A site that mixes exposed hydrophobic side chains with charged groups and bare backbone poses a chemical problem: a binder must cover the greasy parts while replacing any water it strips from the polar ones. The target here is a fluoroacetyl-CoA-specific thioesterase-like domain-containing protein from the Nitrospinae/Tectomicrobia group, and the binder is a 74-residue miniprotein. All structures and binding effects described are computed, and none is measured in a laboratory.

Target sequence: MGIEDIPGGAEGAYTVTVAEEHVPPHLRGTNAEVVSTPDLVRFMELACFGAIEPYLAPDFTSVGTVVHLKHLAGTPTGMRLEARARLVERDRRRFVFEAEIFDEEEKVAEGRHERFAVPRERSNEKLAGKIAKVRGRA

Starting binder: GVEEIRRAFEEVVNSGLSKPEKAFRLVPILHEVRRMAKTGKPSKEEMDVLYQMLMEAKNYFPGLPVSDVKKFRN

Backbone model:
């Protein structure tokens, strides 16, 4: 399988500037516009995805299976975030990451994430079945 | 095509973005490089361009496999 070439300790990162779309609806328009916890989860997942995706065979990708994140501090709109991920464990197609998210001042989140390598074709066939079921509704 | 993929690759690499930002933006581009090499029927010259992009991408992804593109080149 073309995933055996992944280096131990493979790393990924994702950077973004906090924008209005990342603010929870109840904080928008207030003096406390900060990034939501779910968006930090998404940024962590993107960093983890990027850590291994280029090493996978073209007919494979990875899907997220487990997320655990502690949101330690708020980050206001306009400030840059960097999610950093490192592969810490691999068991065949299962990949475990440790991740941290920093803003310009401090660490604002930390977590663990698991991804599973899957064939693209099989995922497409399963999705096609769900799409067909939905399209069959009158 | 390969020309559009090369342009996208160069825009990322030559940008003022940080190395982590460049690496992340290269992920979908590298997927397209491999897809084109496998299924896009590139010319010999186009295959060389695809291979070179994978080699350059090693600056962002150490140990990046190139065997599926290299197979068609050699």
């Amino acid at each position: 399988m073309g995933i055996e070439d992944i280096p131990g300790g493979a790393e990924g990162a994702y950077t973004v500037t906090v924008a209005e779309e990342h603010v929870p609806p109840h904080l928008r328009g207030t003096n406390a516009e900060v990034v939501s916890t779910p968006d930090l989860v998404r940024f962590m997942e993107l960093a983890c995805f990027g850590a291994i995706e280029p090493y996978l065979a073209p007919d494979f990708t990875s899907v997220g299976t487990v997320v655990h994140l502690k949101h330690l501090a708020g980050t206001p709109t306009g400030m840059r975030l960097e999610a950093r991920a490192r592969l810490v464990e691999r068991d065949r197609r299962r990949f475990v990451f440790e991740a941290e998210i920093f803003d310009e001042e401090e660490k604002v989140a930390e977590g663990r994430h698991e991804r599973f390598a899957v064939p693209r074709e099989r995922s497409n066939e399963k999705l096609a079945g769900k799409i067909a079921k939905v399209r069959g509704r009158a | 095509g390969v020309e559009e993929i090369r342009r996208a690759f160069e825009e990322v690499v030559n940008s003022g973005l940080s190395k982590p930002e460049k690496a992340f933006r290269l992920v979908p581009i590298l997927h397209e490089v491999r897809r084109m090499a496998k299924t896009g029927k590139p010319s010999k010259e186009e295959m060389d361009v695809l291979y070179q992009m994978l080699m350059e991408a090693k600056n962002y992804f150490p140990g990046l496999p190139v065997s599926d593109v290299k197979k068609f080149r050699n």

The site centres on a target helix carrying Leu46, Gly50, Glu53, Pro54 and Tyr55, flanked by a strand and loops. The binder meets it mainly with its second helix and the loop spanning residues 61 to 65. Each mutant is compared with the template, the best design up to that point. Mutations always refer to the binder.

Phe61Lys replaces a loop ring that rests on the target's Pro54 and Tyr55. Versus the template, it is predicted to bind far worse. No reliable pose emerges, probably because a flexible, charged chain covers these two rings poorly.

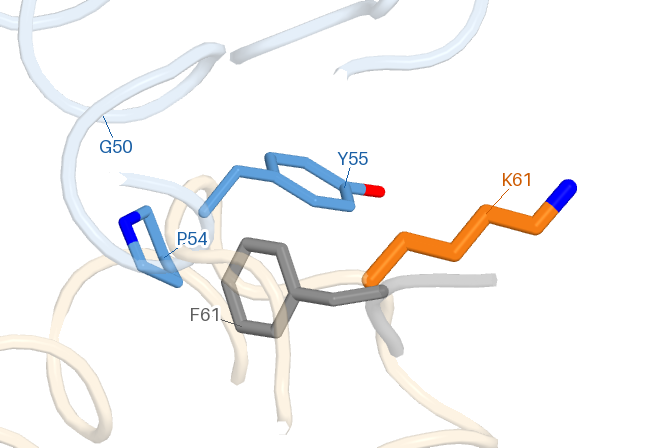
Phe61Lys is overlaid on the template's pose near Pro54 and Tyr55, with the old side chain gray, the new one orange and target residues blue. Only one of the repeated predictions is pictured each time, with dashes for its possible hydrogen bonds; the text goes by what most predictions agree on, which may be fewer bonds.

Pro65Ser alters a loop residue lying against the target's Tyr55. Its computed effect on binding is a reduction. The mutant's placement is uncertain, but serine plausibly gives up both proline's backbone restraint and its fit against the aromatic ring.

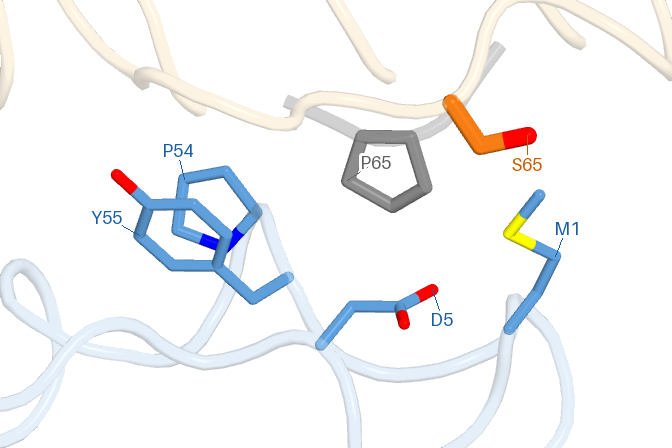
Pro65Ser is shown with the target's Asp5, Pro54 and Tyr55.

Phe24Tyr+Pro62Phe changes a helix residue touching the target's Tyr14 and Leu46, and a loop residue whose backbone hydrogen-bonds to its Tyr55. All told, this mutant is predicted to bind much more weakly. It has no dependable pose. A buried hydroxyl or a reshaped loop could be responsible, and the pair does not separate them.

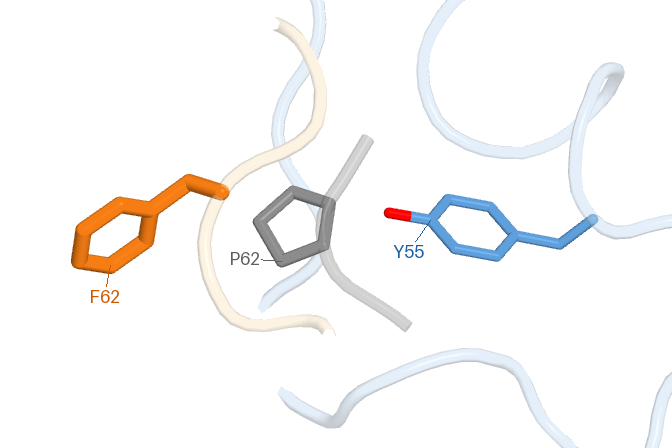
Pro62Phe is superimposed on the template's pose beside the target's Tyr55.

In Pro20Phe+Arg34His, the original proline grazes the target's Ala13 and Glu82, while the arginine hydrogen-bonds to the backbone of Pro54 and leans on Pro58. The pair is a large predicted loss for binding. The complex is poorly defined; phenylalanine may crowd the strands, histidine may fall short of the backbone, or both.

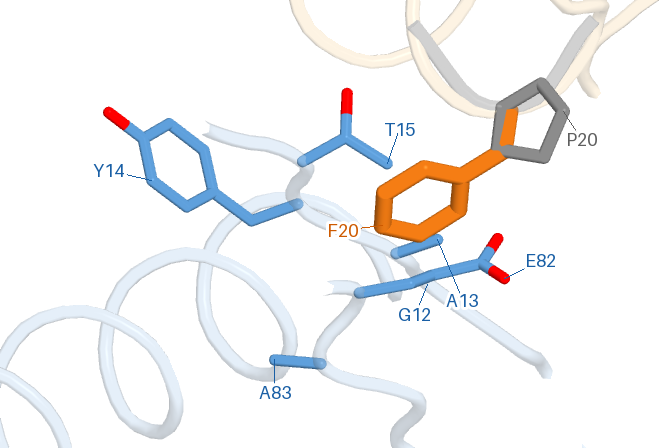
Pro20Phe is laid onto the template's pose near the target's Ala13, Tyr14 and Glu82.

Ser18Trp removes a loop hydroxyl that hydrogen-bonds to the target's Arg80. Adding it to the binder should make binding far weaker. No convincing arrangement is found, which suggests that this polar edge accommodates a bulky indole badly.

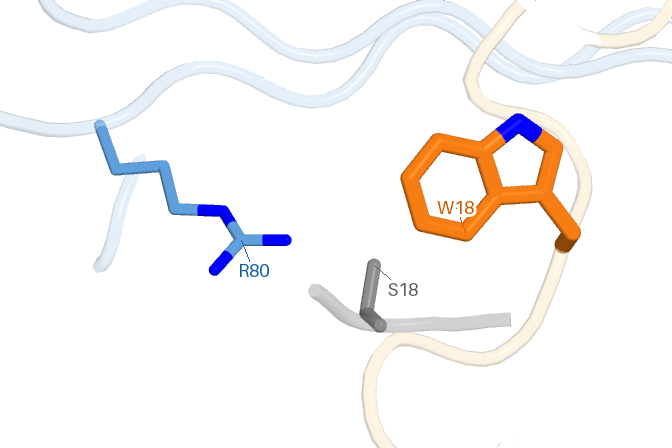
Ser18Trp is overlaid on the template's pose next to the target's Arg80.

Pro65Ile returns to the proline that contacts the target's Tyr55. Versus the template, the mutant is expected to bind worse, and its pose is again unsettled. Since both a polar and a hydrophobic replacement lose ground, proline's shape or rigidity probably matters more than greasiness alone.

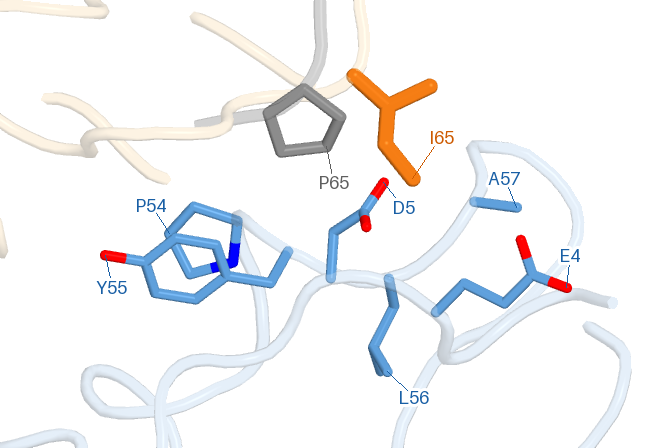
Pro65Ile is shown with the target's Asp5, Pro54 and Tyr55.

Val27Ile adds a methylene group to a helix residue that sits on the target's Glu53 and Pro54. The predicted effect on binding is an improvement. Isoleucine keeps both contacts and also reaches Gly50, although the binder's Glu21 loses its hydrogen bond to the target's Thr15. Glycine leaves a hollow on a helix surface, and the longer side chain likely fills it. This mutant becomes the template.

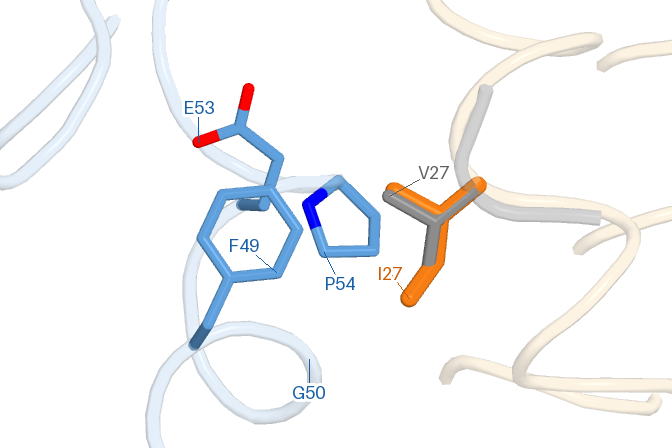
Val27Ile is shown with the target's Phe49, Gly50, Glu53 and Pro54.

Phe24Val+Pro62Trp alters the ring on the target's Tyr14 and Leu46, along with the proline bonded through its backbone to Tyr55. All told, the mutant is modelled as binding much more weakly. It cannot be placed with confidence. Valine may leave the hydrophobic patch uncovered and tryptophan may distort the loop, but their shares are unknown.

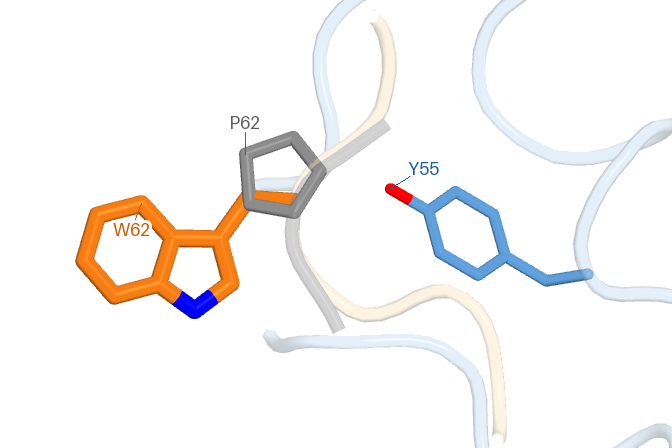
Pro62Trp is superimposed on the template's pose beside the target's Tyr55.

Leu64Val shortens a loop side chain that lies on the target's Pro54. It is a predicted loss for binding. Valine only brushes Pro54 and Tyr55, so the smaller residue may bury too little nonpolar surface.

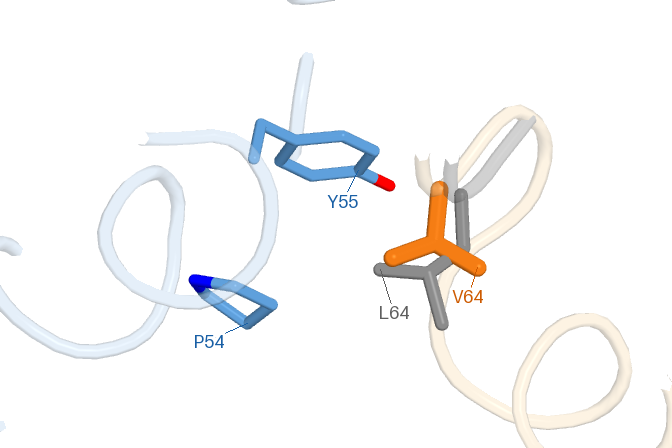
Leu64Val is shown with the target's Pro54 and Tyr55.

Phe24Ile+Pro65Met replaces the binder's contact with Tyr14 and Leu46 and one of its contacts with Tyr55. Together these mutations should make binding far weaker. No trustworthy pose results, even though both new residues are hydrophobic. Other replacements of Pro65 are unfavourable alone, so the loss cannot be assigned to Phe24Ile.

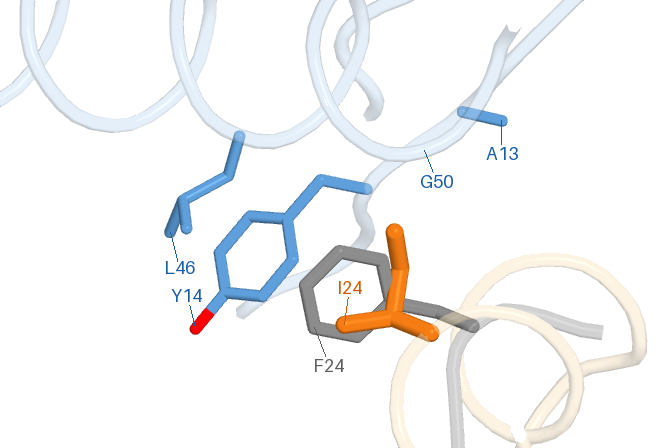
Phe24Ile is shown with the target's Ala13, Tyr14, Leu46 and Gly50.

His31Lys changes a helix residue that touches and hydrogen-bonds to the target's Arg120. Versus the template, it is predicted to bind better. Lysine forms a salt bridge with Glu53, lies along Glu53 and Pro58, and hydrogen-bonds to the backbone of Glu53, Leu56, Ala57 and Phe60. Backbone carbonyls at the end of a helix are natural partners for an ammonium group, and these gains apparently outweigh the nearby positive charge of Arg120. The mutation joins Val27Ile in the template.

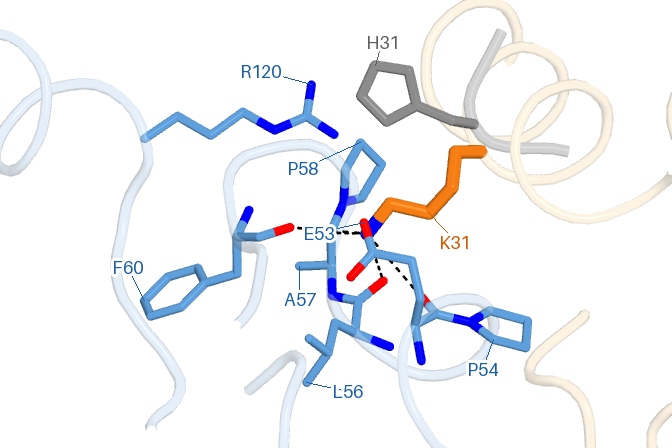
His31Lys is shown with the target's Glu53, Leu56, Ala57, Pro58, Phe60 and Arg120.

Pro62Phe, now on its own, replaces the proline whose backbone hydrogen-bonds to the target's Tyr55. Its computed effect on binding is a large reduction, and the pose is unresolved. Proline may hold the loop in the shape that this bond requires, or an aromatic side chain may simply not fit. This mutation could be enough to explain the earlier result for Phe24Tyr+Pro62Phe.

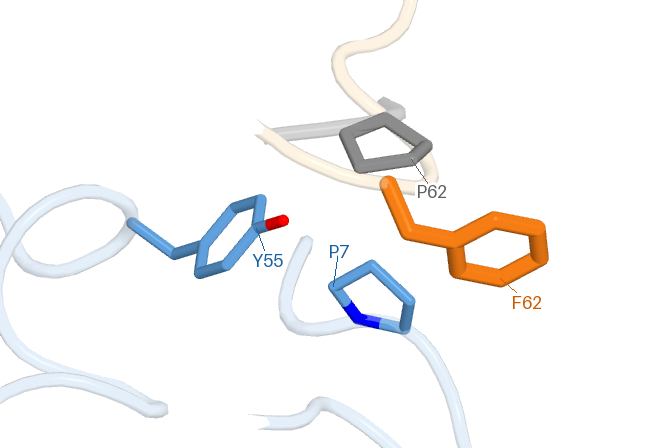
Pro62Phe is laid onto the template's pose near the target's Pro7 and Tyr55.

Ala37Gly+Lys41Glu changes a residue in the second helix and one in the following loop, neither in steady contact with the target. All told, this mutant is predicted to bind more strongly. The new residues also stay clear of the target, so contacts do not explain the gain, and neither mutation can be credited separately. Both are carried into the template.

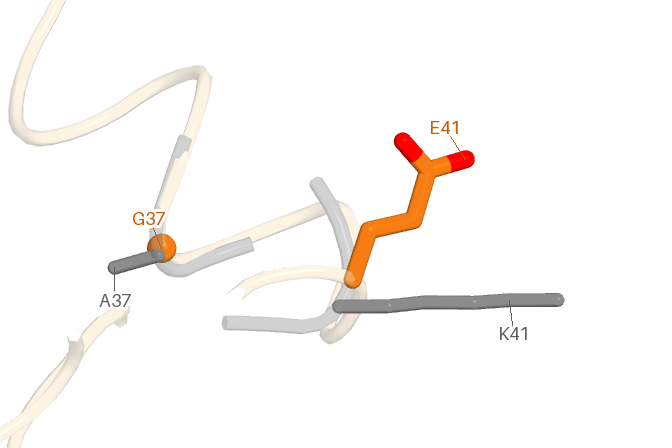
Ala37Gly+Lys41Glu is shown with no target residue close enough to draw.

Phe24Leu+Phe61Gln removes two aromatic rings, one on the target's Tyr14 and Leu46 and the other on its Pro54 and Tyr55. The pair is a large computed loss for binding, with no well-defined complex. As with lysine earlier, a polar residue at position 61 probably covers the target's rings poorly, which leaves the effect of Phe24Leu open.

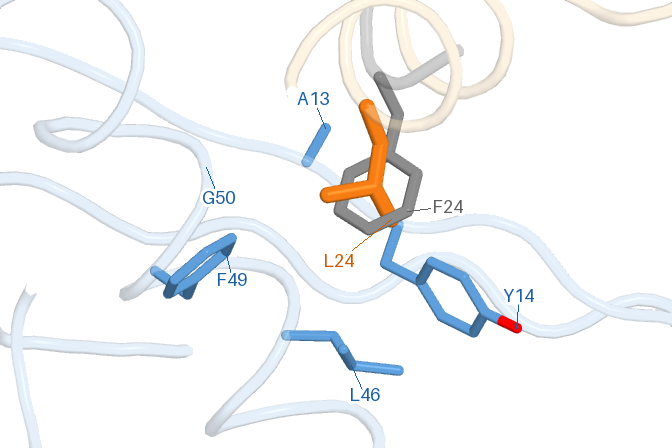
Phe24Leu is shown with the target's Tyr14, Leu46, Phe49 and Gly50.

Leu64Ile moves the branch point of the side chain resting on the target's Pro54. Adding it should make binding about the same, and the template keeps leucine. Isoleucine touches Pro54 and Tyr55 only lightly, as valine does, so these contacts do not explain why the two differ. Retaining leucine's nonpolar volume may be what counts.

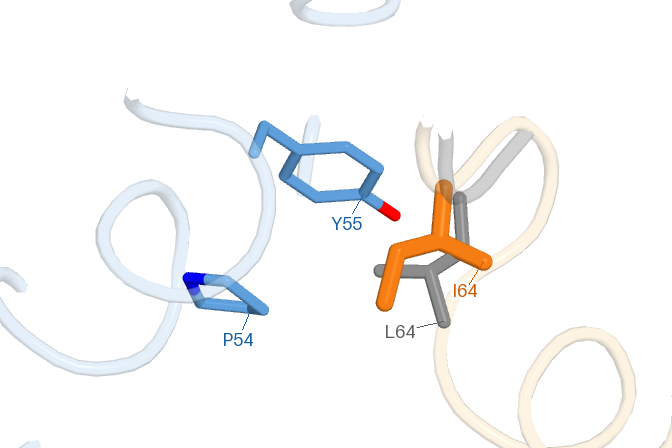
Leu64Ile is shown with the target's Pro54 and Tyr55.

Gly63Leu adds a side chain where the loop just skims the target's Asp5 and Tyr55. Versus the template, it is expected to bind worse. Leucine gains a contact with the target's Pro7, but the backbone hydrogen bond from the binder's Pro62 to Tyr55 disappears. Glycine likely permits a loop conformation that is worth more than the added contact.

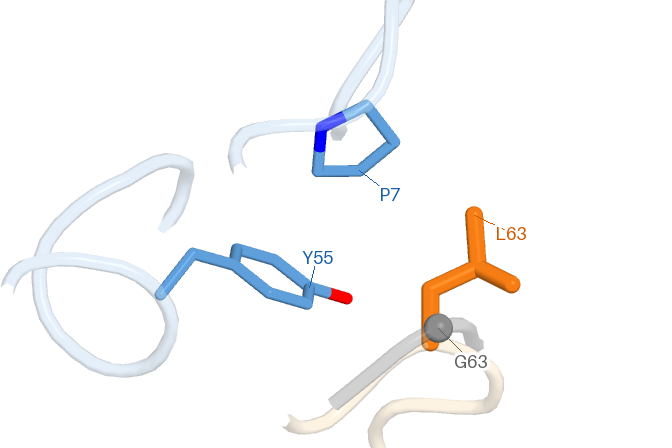
Gly63Leu is shown with the target's Pro7 and Tyr55.

The best design overall is Val27Ile+His31Lys+Ala37Gly+Lys41Glu, which has a confidently modelled interface and is predicted to bind far better than the starting binder.

Final binder: GVEEIRRAFEEVVNSGLSKPEKAFRLIPILKEVRRMGKTGEPSKEEMDVLYQMLMEAKNYFPGLPVSDVKKFRN

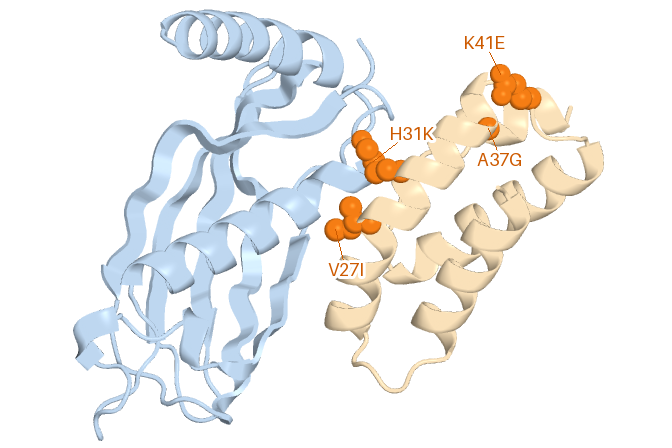
The final complex shows the target in pale blue, the binder in pale orange and the side chains that differ from the start as orange spheres.

Against this target, the predictions favour close nonpolar coverage of Gly50, Pro54 and Tyr55, with positive groups at the end of that helix. On the binder's second helix, isoleucine at position 27 reaches Gly50, and lysine at 31 engages Glu53 and the neighbouring backbone. Arg34 also bonds to target backbone, and Phe24 covers Tyr14 and Leu46. Both appear worth keeping, although neither is mutated alone. Gly37 and Glu41 are favoured as a pair, for reasons that remain unclear.

In the binder's loop, the predictions favour an aromatic ring at 61, prolines at 62 and 65, glycine at 63, and leucine or isoleucine at 64. They disfavour a charged or polar residue at 61, a bulky one at 18, a smaller one at 64, and added bulk at 62 or 63 that puts the backbone hydrogen bond to the target's Tyr55 at risk.